# Editing a nanobody against the bacterial antitoxin HigA

The target was a HigA-family addiction module antidote protein, or possibly one domain of it: MVRVPKYGPPTHPGEMLFEEFLEPLKMTQVELAERLGVSYPRINELIHGKRGVTPDTALRLERLFGMEAQFWLNLQLAWDLYHVSHSPSAKVIRKIKLLPGLARGVNG

The starting nanobody (VHH) was: QVQLQESGGGLVQPGGSLRLSCAASGTSSMSSVMGWYRQAPGKERELVASIVGDDRIRYAESVEGRFTISRDNVKNTLYLQMNSLKPEDTAMYYCRDRLLGSWGQGTQVTVSS

The predicted pose of the binder on its target:
Amino acid sequence: MVRVPKYGPPTHPGEMLFEEFLEPLKMTQVELAERLGVSYPRINELIHGKRGVTPDTALRLERLFGMEAQFWLNLQLAWDLYHVSHSPSAKVIRKIKLLPGLARGVNG
Amino acid sequence: QVQLQESGGGLVQPGGSLRLSCAASGTSSMSSVMGWYRQAPGKERELVASIVGDDRIRYAESVEGRFTISRDNVKNTLYLQMNSLKPEDTAMYYCRDRLLGSWGQGTQVTVSS
């Protein structure tokens, strides 16, 4: 039996955009850039995970595809939180002590 | 963080059916961005069905028309109904929350005569 890590990286907004929108719709990156009114490099970098989704891009995607801007921004947030949590900063962050008298989240 | 647990796998003959379930527990509900993946021996893990929100559903070409993904938001459970099973469908099946990055442990589906 092959074991799978319980947790791994979330889906980058660019991967989501390609897999769930461009590929099924047979839309090219050039066509997407044209419809959104942005440069081709901006789209290409997003699709390849080299650029994140900004609120501006999220609002343009909402207009074109009907998926709320918050959907795109939530993907970006999850991606960023994951990578910070798996970066050298994570060691420093984990040493921050809970303020006396508080409890961590629901399971804290 | 969400914990995912698959169930419903087993041994079935070609042409048979199985229904996989993925129950979510832990500190949060499963997200609106879920998928079923499978991995056959010696092959890469592949997405077989995805659901984004309540209405954006897609299937791999190899399972389209035979598999149906669905979700019960009240029970916080994702399903995969698998009909007309073929030996080629033999694999370990995994549920994934694609927003949170969570995977289940997997449930084995074996289709053999």

The site combined a target loop stretch from Arg3 to Thr11 with a helical surface carrying the acidic pair Glu19 and Glu20 and the nonpolar Met16, Phe71 and Leu75. Nothing was tested at the bench, so all structures and binding outcomes here are predictions.

Numbering is sequential along each chain and follows no antibody scheme. Below, target residues are labelled as such, and all others are the nanobody's. Each variant was built on the baseline, the best design up to that point.

## Glycine 101 to tryptophan

Changing glycine 101 to tryptophan in CDR3 was computed to be strongly unfavorable. Gly101 had formed a backbone-to-backbone hydrogen bond with target Gly8, whereas the variant could not be placed reliably. Such a close approach of two main chains probably left little room for an indole ring.

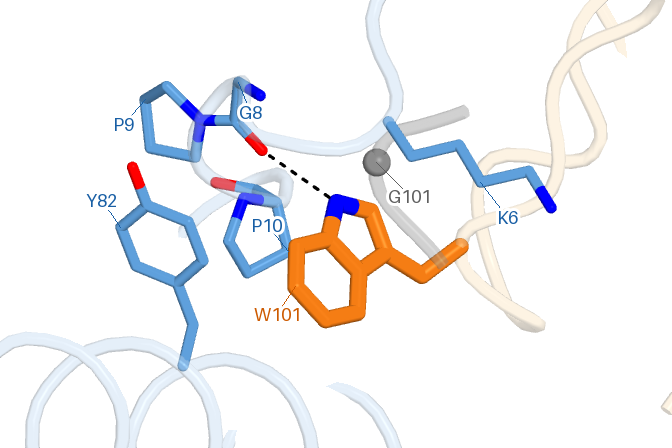
Glycine 101 to tryptophan, with the old residue gray, the new one orange, and target Lys6, Gly8, Pro9, Pro10 and Tyr82 blue. Here and below, any dashes link polar atoms that lie close in one sampled model; the text follows the consensus of the predictions, so the two can differ.

## Arginine 58 to leucine, serine 102 to asparagine

Arginine 58 to leucine in CDR2, with serine 102 to asparagine in CDR3, was predicted to impair binding. Arg58 had a salt bridge with target Glu20, a hydrogen bond to the target Glu19 backbone and a contact with target Pro24, while Ser102 lay against target Tyr7. Leucine cannot supply those polar bonds, but with two edits and an uncertain structure, the cause stayed open.

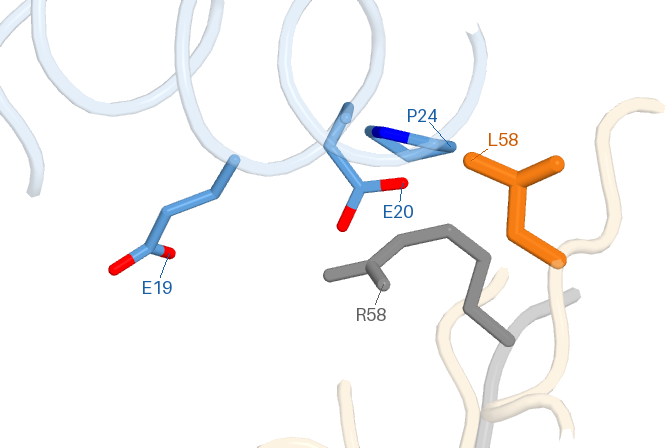
Arginine 58 to leucine, beside target Glu19, Glu20 and Pro24.

## Serine 50 to glutamine

The modelled interaction got weaker on changing serine 50 to glutamine in CDR2. Serine had hydrogen-bonded to target Glu20, and the variant gave no dependable geometry. Glutamine can also donate hydrogen bonds, so its extra length may have been the problem.

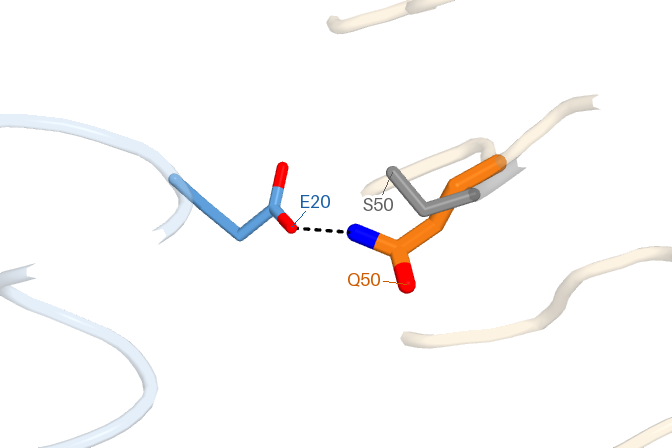
Serine 50 to glutamine, next to target Glu20.

## Arginine 58 to isoleucine, arginine 98 to asparagine

Combining arginine 58 to isoleucine with arginine 98 to asparagine underperformed badly in silico. Arg98 in CDR3 had bridged target Glu19 and Glu20, rested on target Met16 and bonded through its backbone to target Thr11. No trustworthy complex emerged. Removing two positive charges facing an acidic patch was a plausible cause, though their shares could not be separated.

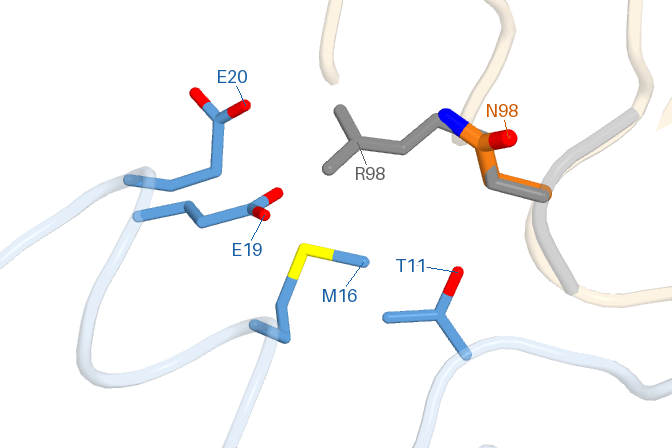
Arginine 98 to asparagine, overlaid on the earlier pose, with target Thr11, Met16, Glu19 and Glu20.

## Serine 29 to lysine, valine 52 to isoleucine

Serine 29 to lysine in CDR1, with valine 52 to isoleucine in CDR2, was predicted to improve binding. Position 29 had no consistent target contact before or after. Ile52 kept valine's contacts with target Glu20 and Phe71 and also reached target Met67, although framework Arg45 lost contact with target Val4. The extra carbon may have filled the nonpolar patch better, but neither edit was tested alone. Both entered the baseline.

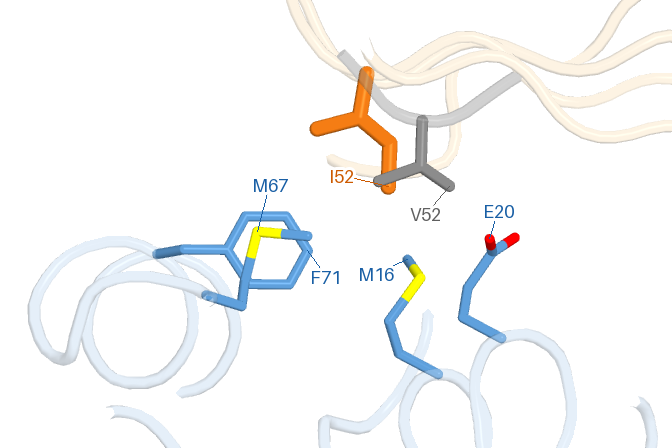
Valine 52 to isoleucine, among target Met16, Glu20, Met67 and Phe71.

## Arginine 58 to tyrosine, leucine 99 to valine

With arginine 58 to tyrosine and leucine 99 to valine, the modelled interaction got much weaker. Leu99 in CDR3 had covered target Asn74, Leu75 and Ala78. The variant's placement was uncertain, but tyrosine could not keep the salt bridge to target Glu20, and the shorter valine may have fallen short of the helix.

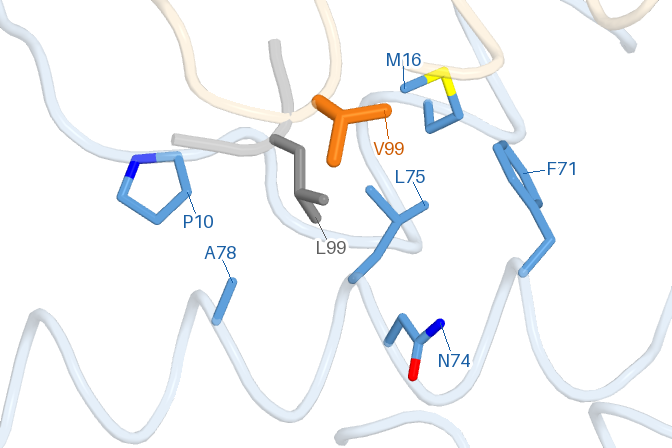
Leucine 99 to valine, with target residues including Asn74, Leu75 and Ala78.

## Serine 50 to histidine, glycine 101 to arginine

Pairing serine 50 to histidine with glycine 101 to arginine was predicted to impair binding severely. Two small residues that had hydrogen-bonded to target Glu20 and Gly8, respectively, became bulky ones. Crowding at either spot could explain the result, though there was no reliable structure to inspect.

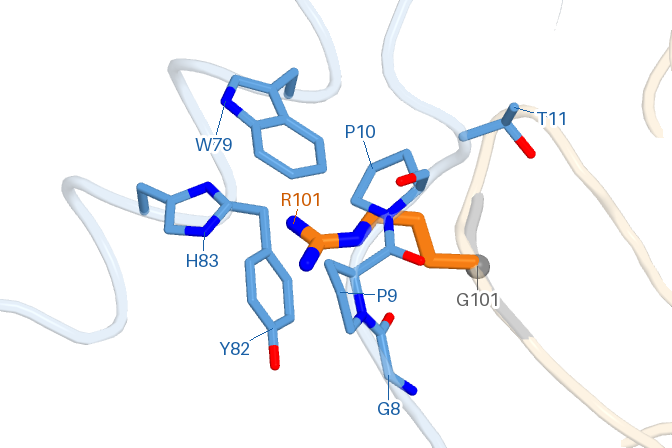
Glycine 101 to arginine, overlaid on the earlier pose, with target Gly8 to Thr11, Trp79, Tyr82 and His83.

## Isoleucine 52 to valine, glycine 101 to serine

Reverting isoleucine 52 to valine while changing glycine 101 to serine was computed to be highly unfavorable. Val52 lost target Met67, Ser101 leaned on target Pro10 instead of bonding to target Gly8, and the nanobody shifted on the target. Because the starting design had accommodated valine, this hinted that even a small side chain at 101 was disruptive.

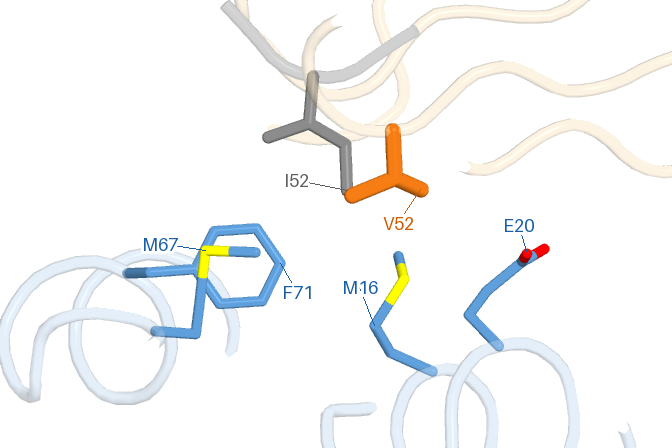
Isoleucine 52 to valine, with target Met16, Glu20, Met67 and Phe71.

## Serine 28 to tyrosine

Changing serine 28 to tyrosine in CDR1 outperformed the baseline in silico. Serine had made no lasting contact, whereas tyrosine settled against target Tyr7. Elsewhere, the Lys29 backbone gained a hydrogen bond to target Arg3, and framework Glu61 gained a salt bridge with target Lys26. The larger aromatic side chain probably reached surface that serine could not, and the distant gains suggested a wider adjustment. Tyr28 was carried forward.

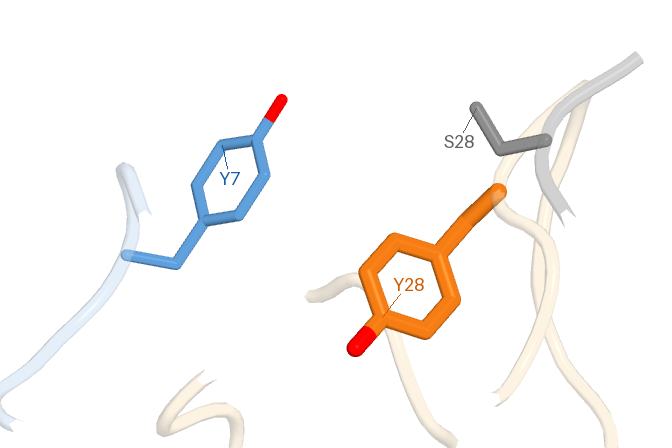
Serine 28 to tyrosine, beside target Tyr7.

## Isoleucine 52 to aspartate, arginine 58 to serine

A large loss of binding was predicted for isoleucine 52 to aspartate plus arginine 58 to serine. In this baseline Ile52 touched target Glu20, Met67 and Phe71, while Arg58 retained only its contact with target Pro24. The variant had no clear binding mode. Aspartate would be expected to suit neither the nonpolar patch nor the neighboring negative charge, although the serine may also have contributed.

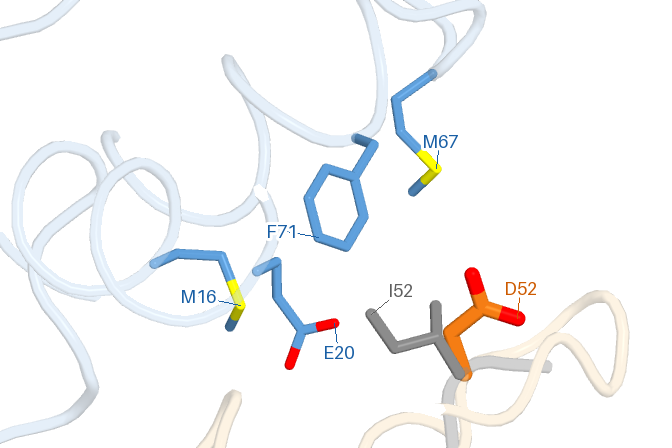
Isoleucine 52 to aspartate, overlaid on the earlier pose, with target Met16, Glu20, Met67 and Phe71.

## Arginine 58 to asparagine, leucine 99 to asparagine

Arginine 58 to asparagine together with leucine 99 to asparagine underperformed in silico. Asn58 traded contact with target Pro24 for hydrogen bonds to the backbone and side chain of target Glu20, and Val33 gained contact with target Met16. Leu99 had sat against target Leu75, but Asn99 only grazed that area. The lost hydrophobic contact may have outweighed the new polar bonds.

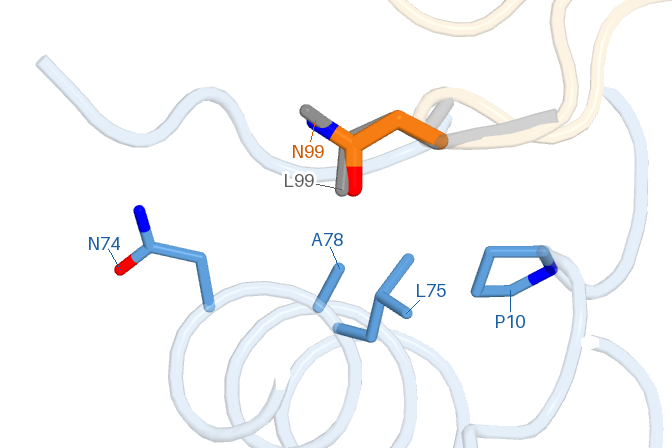
Leucine 99 to asparagine, near target Pro10, Asn74, Leu75 and Ala78.

## Arginine 96 to methionine, serine 102 to asparagine

The CDR3 edits arginine 96 to methionine and serine 102 to asparagine were computed to be favorable together. Arg96 had a hydrogen bond to target Thr11 and a salt bridge with target Glu15, whereas Met96 merely brushed target Pro9 and Thr11. Position 102 stayed at the fringe of target Tyr7. Ile52 also lost target Met67, and Arg98 lost a backbone hydrogen bond to target Thr11.

These contacts did not explain the gain. Methionine may have avoided the cost of stripping water from a charged group, but that is speculation. Both edits joined the baseline.

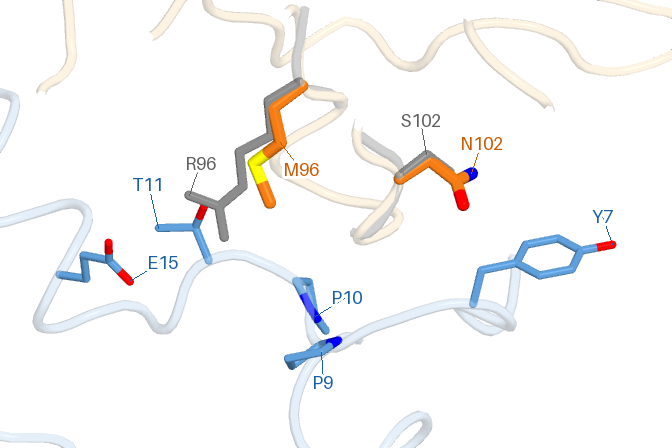
Arginine 96 to methionine and serine 102 to asparagine, with target Tyr7, Pro9, Pro10, Thr11 and Glu15.

## Serine 50 to glycine, isoleucine 52 to threonine

The modelled interaction became far weaker with serine 50 to glycine and isoleucine 52 to threonine. Glycine removed the hydroxyl that had bonded to target Glu20, and threonine put a smaller, more polar group where isoleucine had met target Glu20 and Phe71. Either could have undermined CDR2, and the complex could not be modelled with confidence.

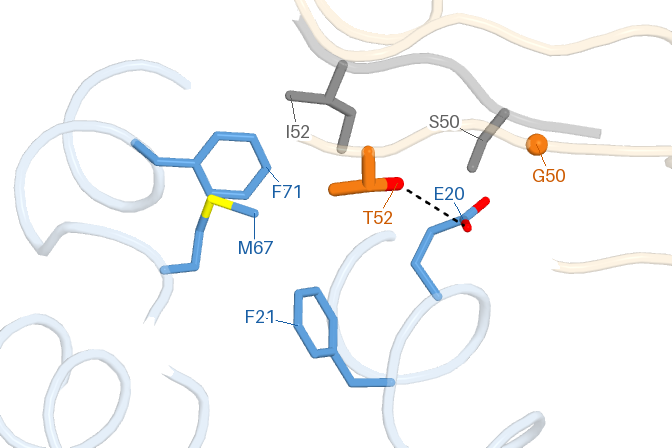
Isoleucine 52 to threonine and serine 50 to glycine, with target Glu20, Phe21, Met67 and Phe71.

## Arginine 58 to threonine, glycine 101 to leucine

Arginine 58 to threonine plus glycine 101 to leucine underperformed by a wide margin in silico. Arg58 had rested on target Pro24, and Gly101 by now only skimmed target Tyr7 to Pro10. No convincing arrangement was found for the variant. Glycine's value may have lain in its small size or backbone freedom, though this pair did not isolate it.

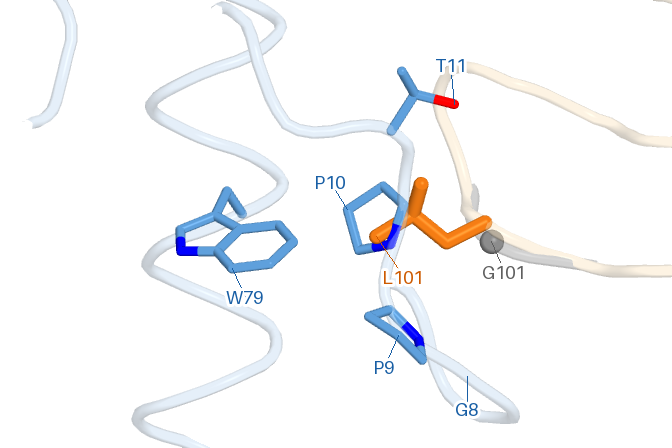
Glycine 101 to leucine, overlaid on the earlier pose, with target Gly8 to Thr11 and Trp79.

## Asparagine 102 to phenylalanine

Changing asparagine 102 to phenylalanine was predicted to impair binding. The ring made fuller contact with target Tyr7 than asparagine had. However, Gln3 lost its own contact with that tyrosine, Lys29 lost its bond to target Arg3, and Tyr37 no longer lay against target Glu19. The local gain apparently came at the expense of the wider fit.

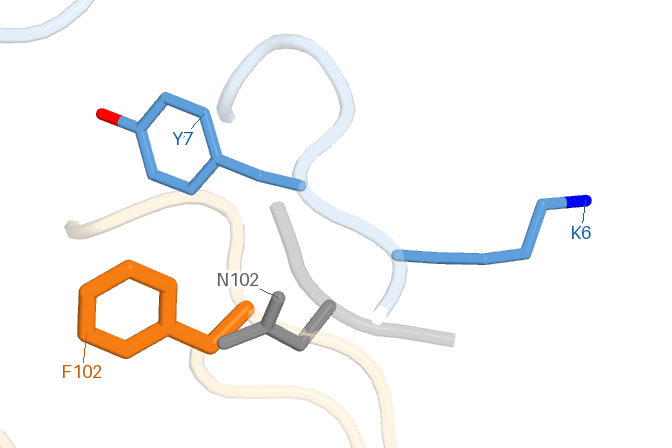
Asparagine 102 to phenylalanine, beside target Lys6 and Tyr7.

## Arginine 98 to lysine

On its own, arginine 98 to lysine was computed to be strongly unfavorable. Lysine kept the salt bridges to target Glu19 and Glu20 and the contact with target Met16, and even added a backbone hydrogen bond to target Thr11. The visible loss was in CDR2, where Arg56 gave up its salt bridge with target Glu20. Arginine's broad guanidinium group may have organized this charged network in a way lysine could not, although the contacts only partly explained so large a drop.

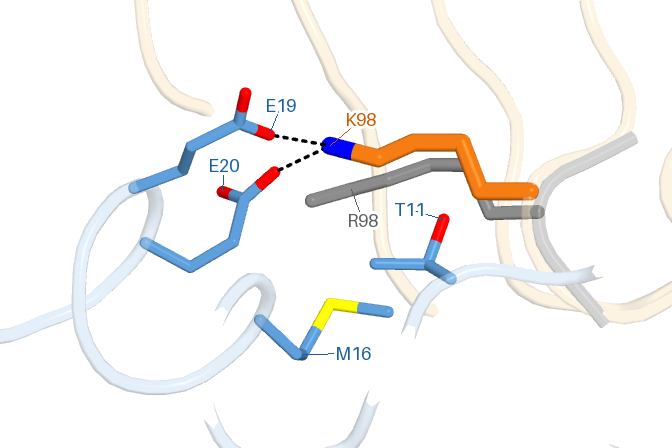
Arginine 98 to lysine, with target Thr11, Met16, Glu19 and Glu20.

## Arginine 56 to valine, glycine 101 to arginine

Arginine 56 to valine, combined with glycine 101 to arginine, made the modelled interaction much weaker. Arg56 had held target Glu20 by both a salt bridge and a hydrogen bond to its backbone, and had touched target Met67. The new contacts could not be determined. Valine lacked that charge and reach, while arginine at 101 probably crowded the target loop.

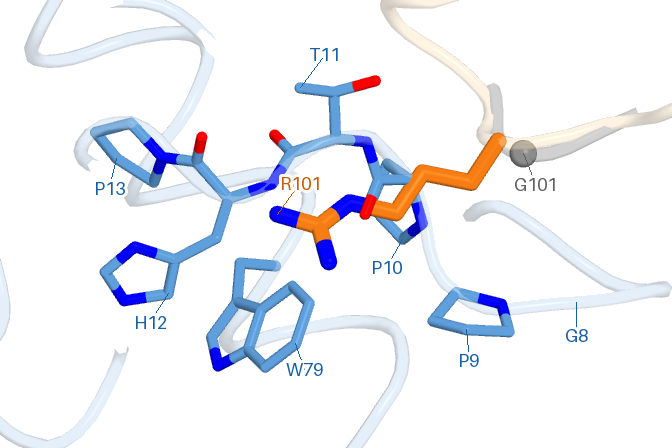
Glycine 101 to arginine, overlaid on the earlier pose, with target Gly8 to Pro13 and Trp79.

## Methionine 96 to isoleucine, leucine 99 to tyrosine

Methionine 96 to isoleucine with leucine 99 to tyrosine was predicted to impair binding greatly. Ile96 lost methionine's faint contacts with target Pro9 and Thr11. Tyr99 spread beyond target Leu75 to target Asn74 and Ala78, and Asn102 gained contact with target Tyr7. The added contacts did not account for the decline, which could have come from either edit.

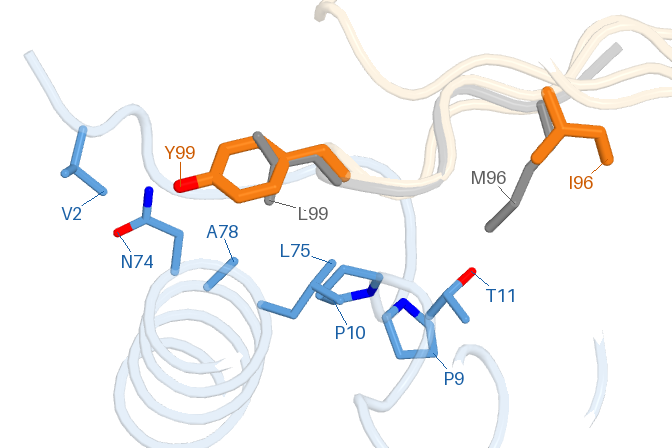
Leucine 99 to tyrosine and methionine 96 to isoleucine, with target residues including Pro9, Thr11, Asn74, Leu75 and Ala78.

## The resulting design and the target's preferences

The best design overall was: QVQLQESGGGLVQPGGSLRLSCAASGTYKMSSVMGWYRQAPGKERELVASIIGDDRIRYAESVEGRFTISRDNVKNTLYLQMNSLKPEDTAMYYCMDRLLGNWGQGTQVTVSS

It carried serine 28 to tyrosine, serine 29 to lysine, valine 52 to isoleucine, arginine 96 to methionine and serine 102 to asparagine. It far outperformed the starting nanobody in silico, and its interface was predicted with confidence.

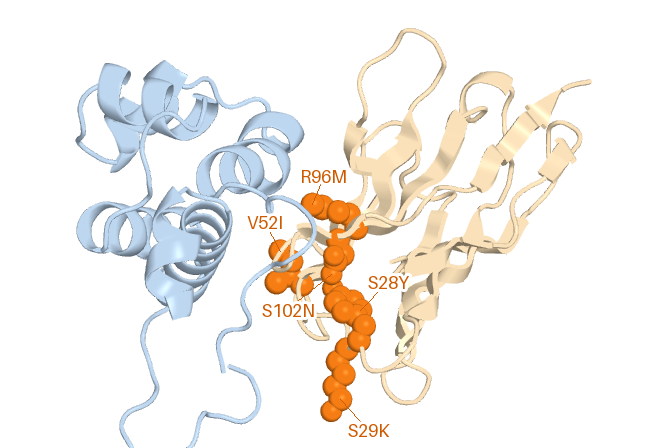
The whole final complex, with the target pale blue, the nanobody pale orange and side chains that differ from the start as orange spheres.

The predictions favored a binder organized around target Glu19 and Glu20. Arg98 bridged both, Arg56 and Ser50 engaged target Glu20, and framework Tyr37 hydrogen-bonded to target Glu19. Single edits supported arginine over lysine at 98 and compact serine over glutamine at 50, so matching charge or polarity alone appeared insufficient.

Beside that network, the models favored aliphatic side chains, with Ile52 on target Phe71 and Leu99 on target Leu75, plus Arg58 against target Pro24 and methionine at 96. All of that evidence came from paired edits. At the rim, tyrosine at 28 was favorable by itself, although its contact with target Tyr7 did not persist in the final model, where Gln3 met that residue.

The predictions argued against adding a side chain at Gly101, since every variant that did so fared far worse. They also disfavored phenylalanine at 102 and, less directly, polar replacements at 52 or 99. Overall, they favored preserving the fit around the acidic pair and the target loop over simply adding contacts.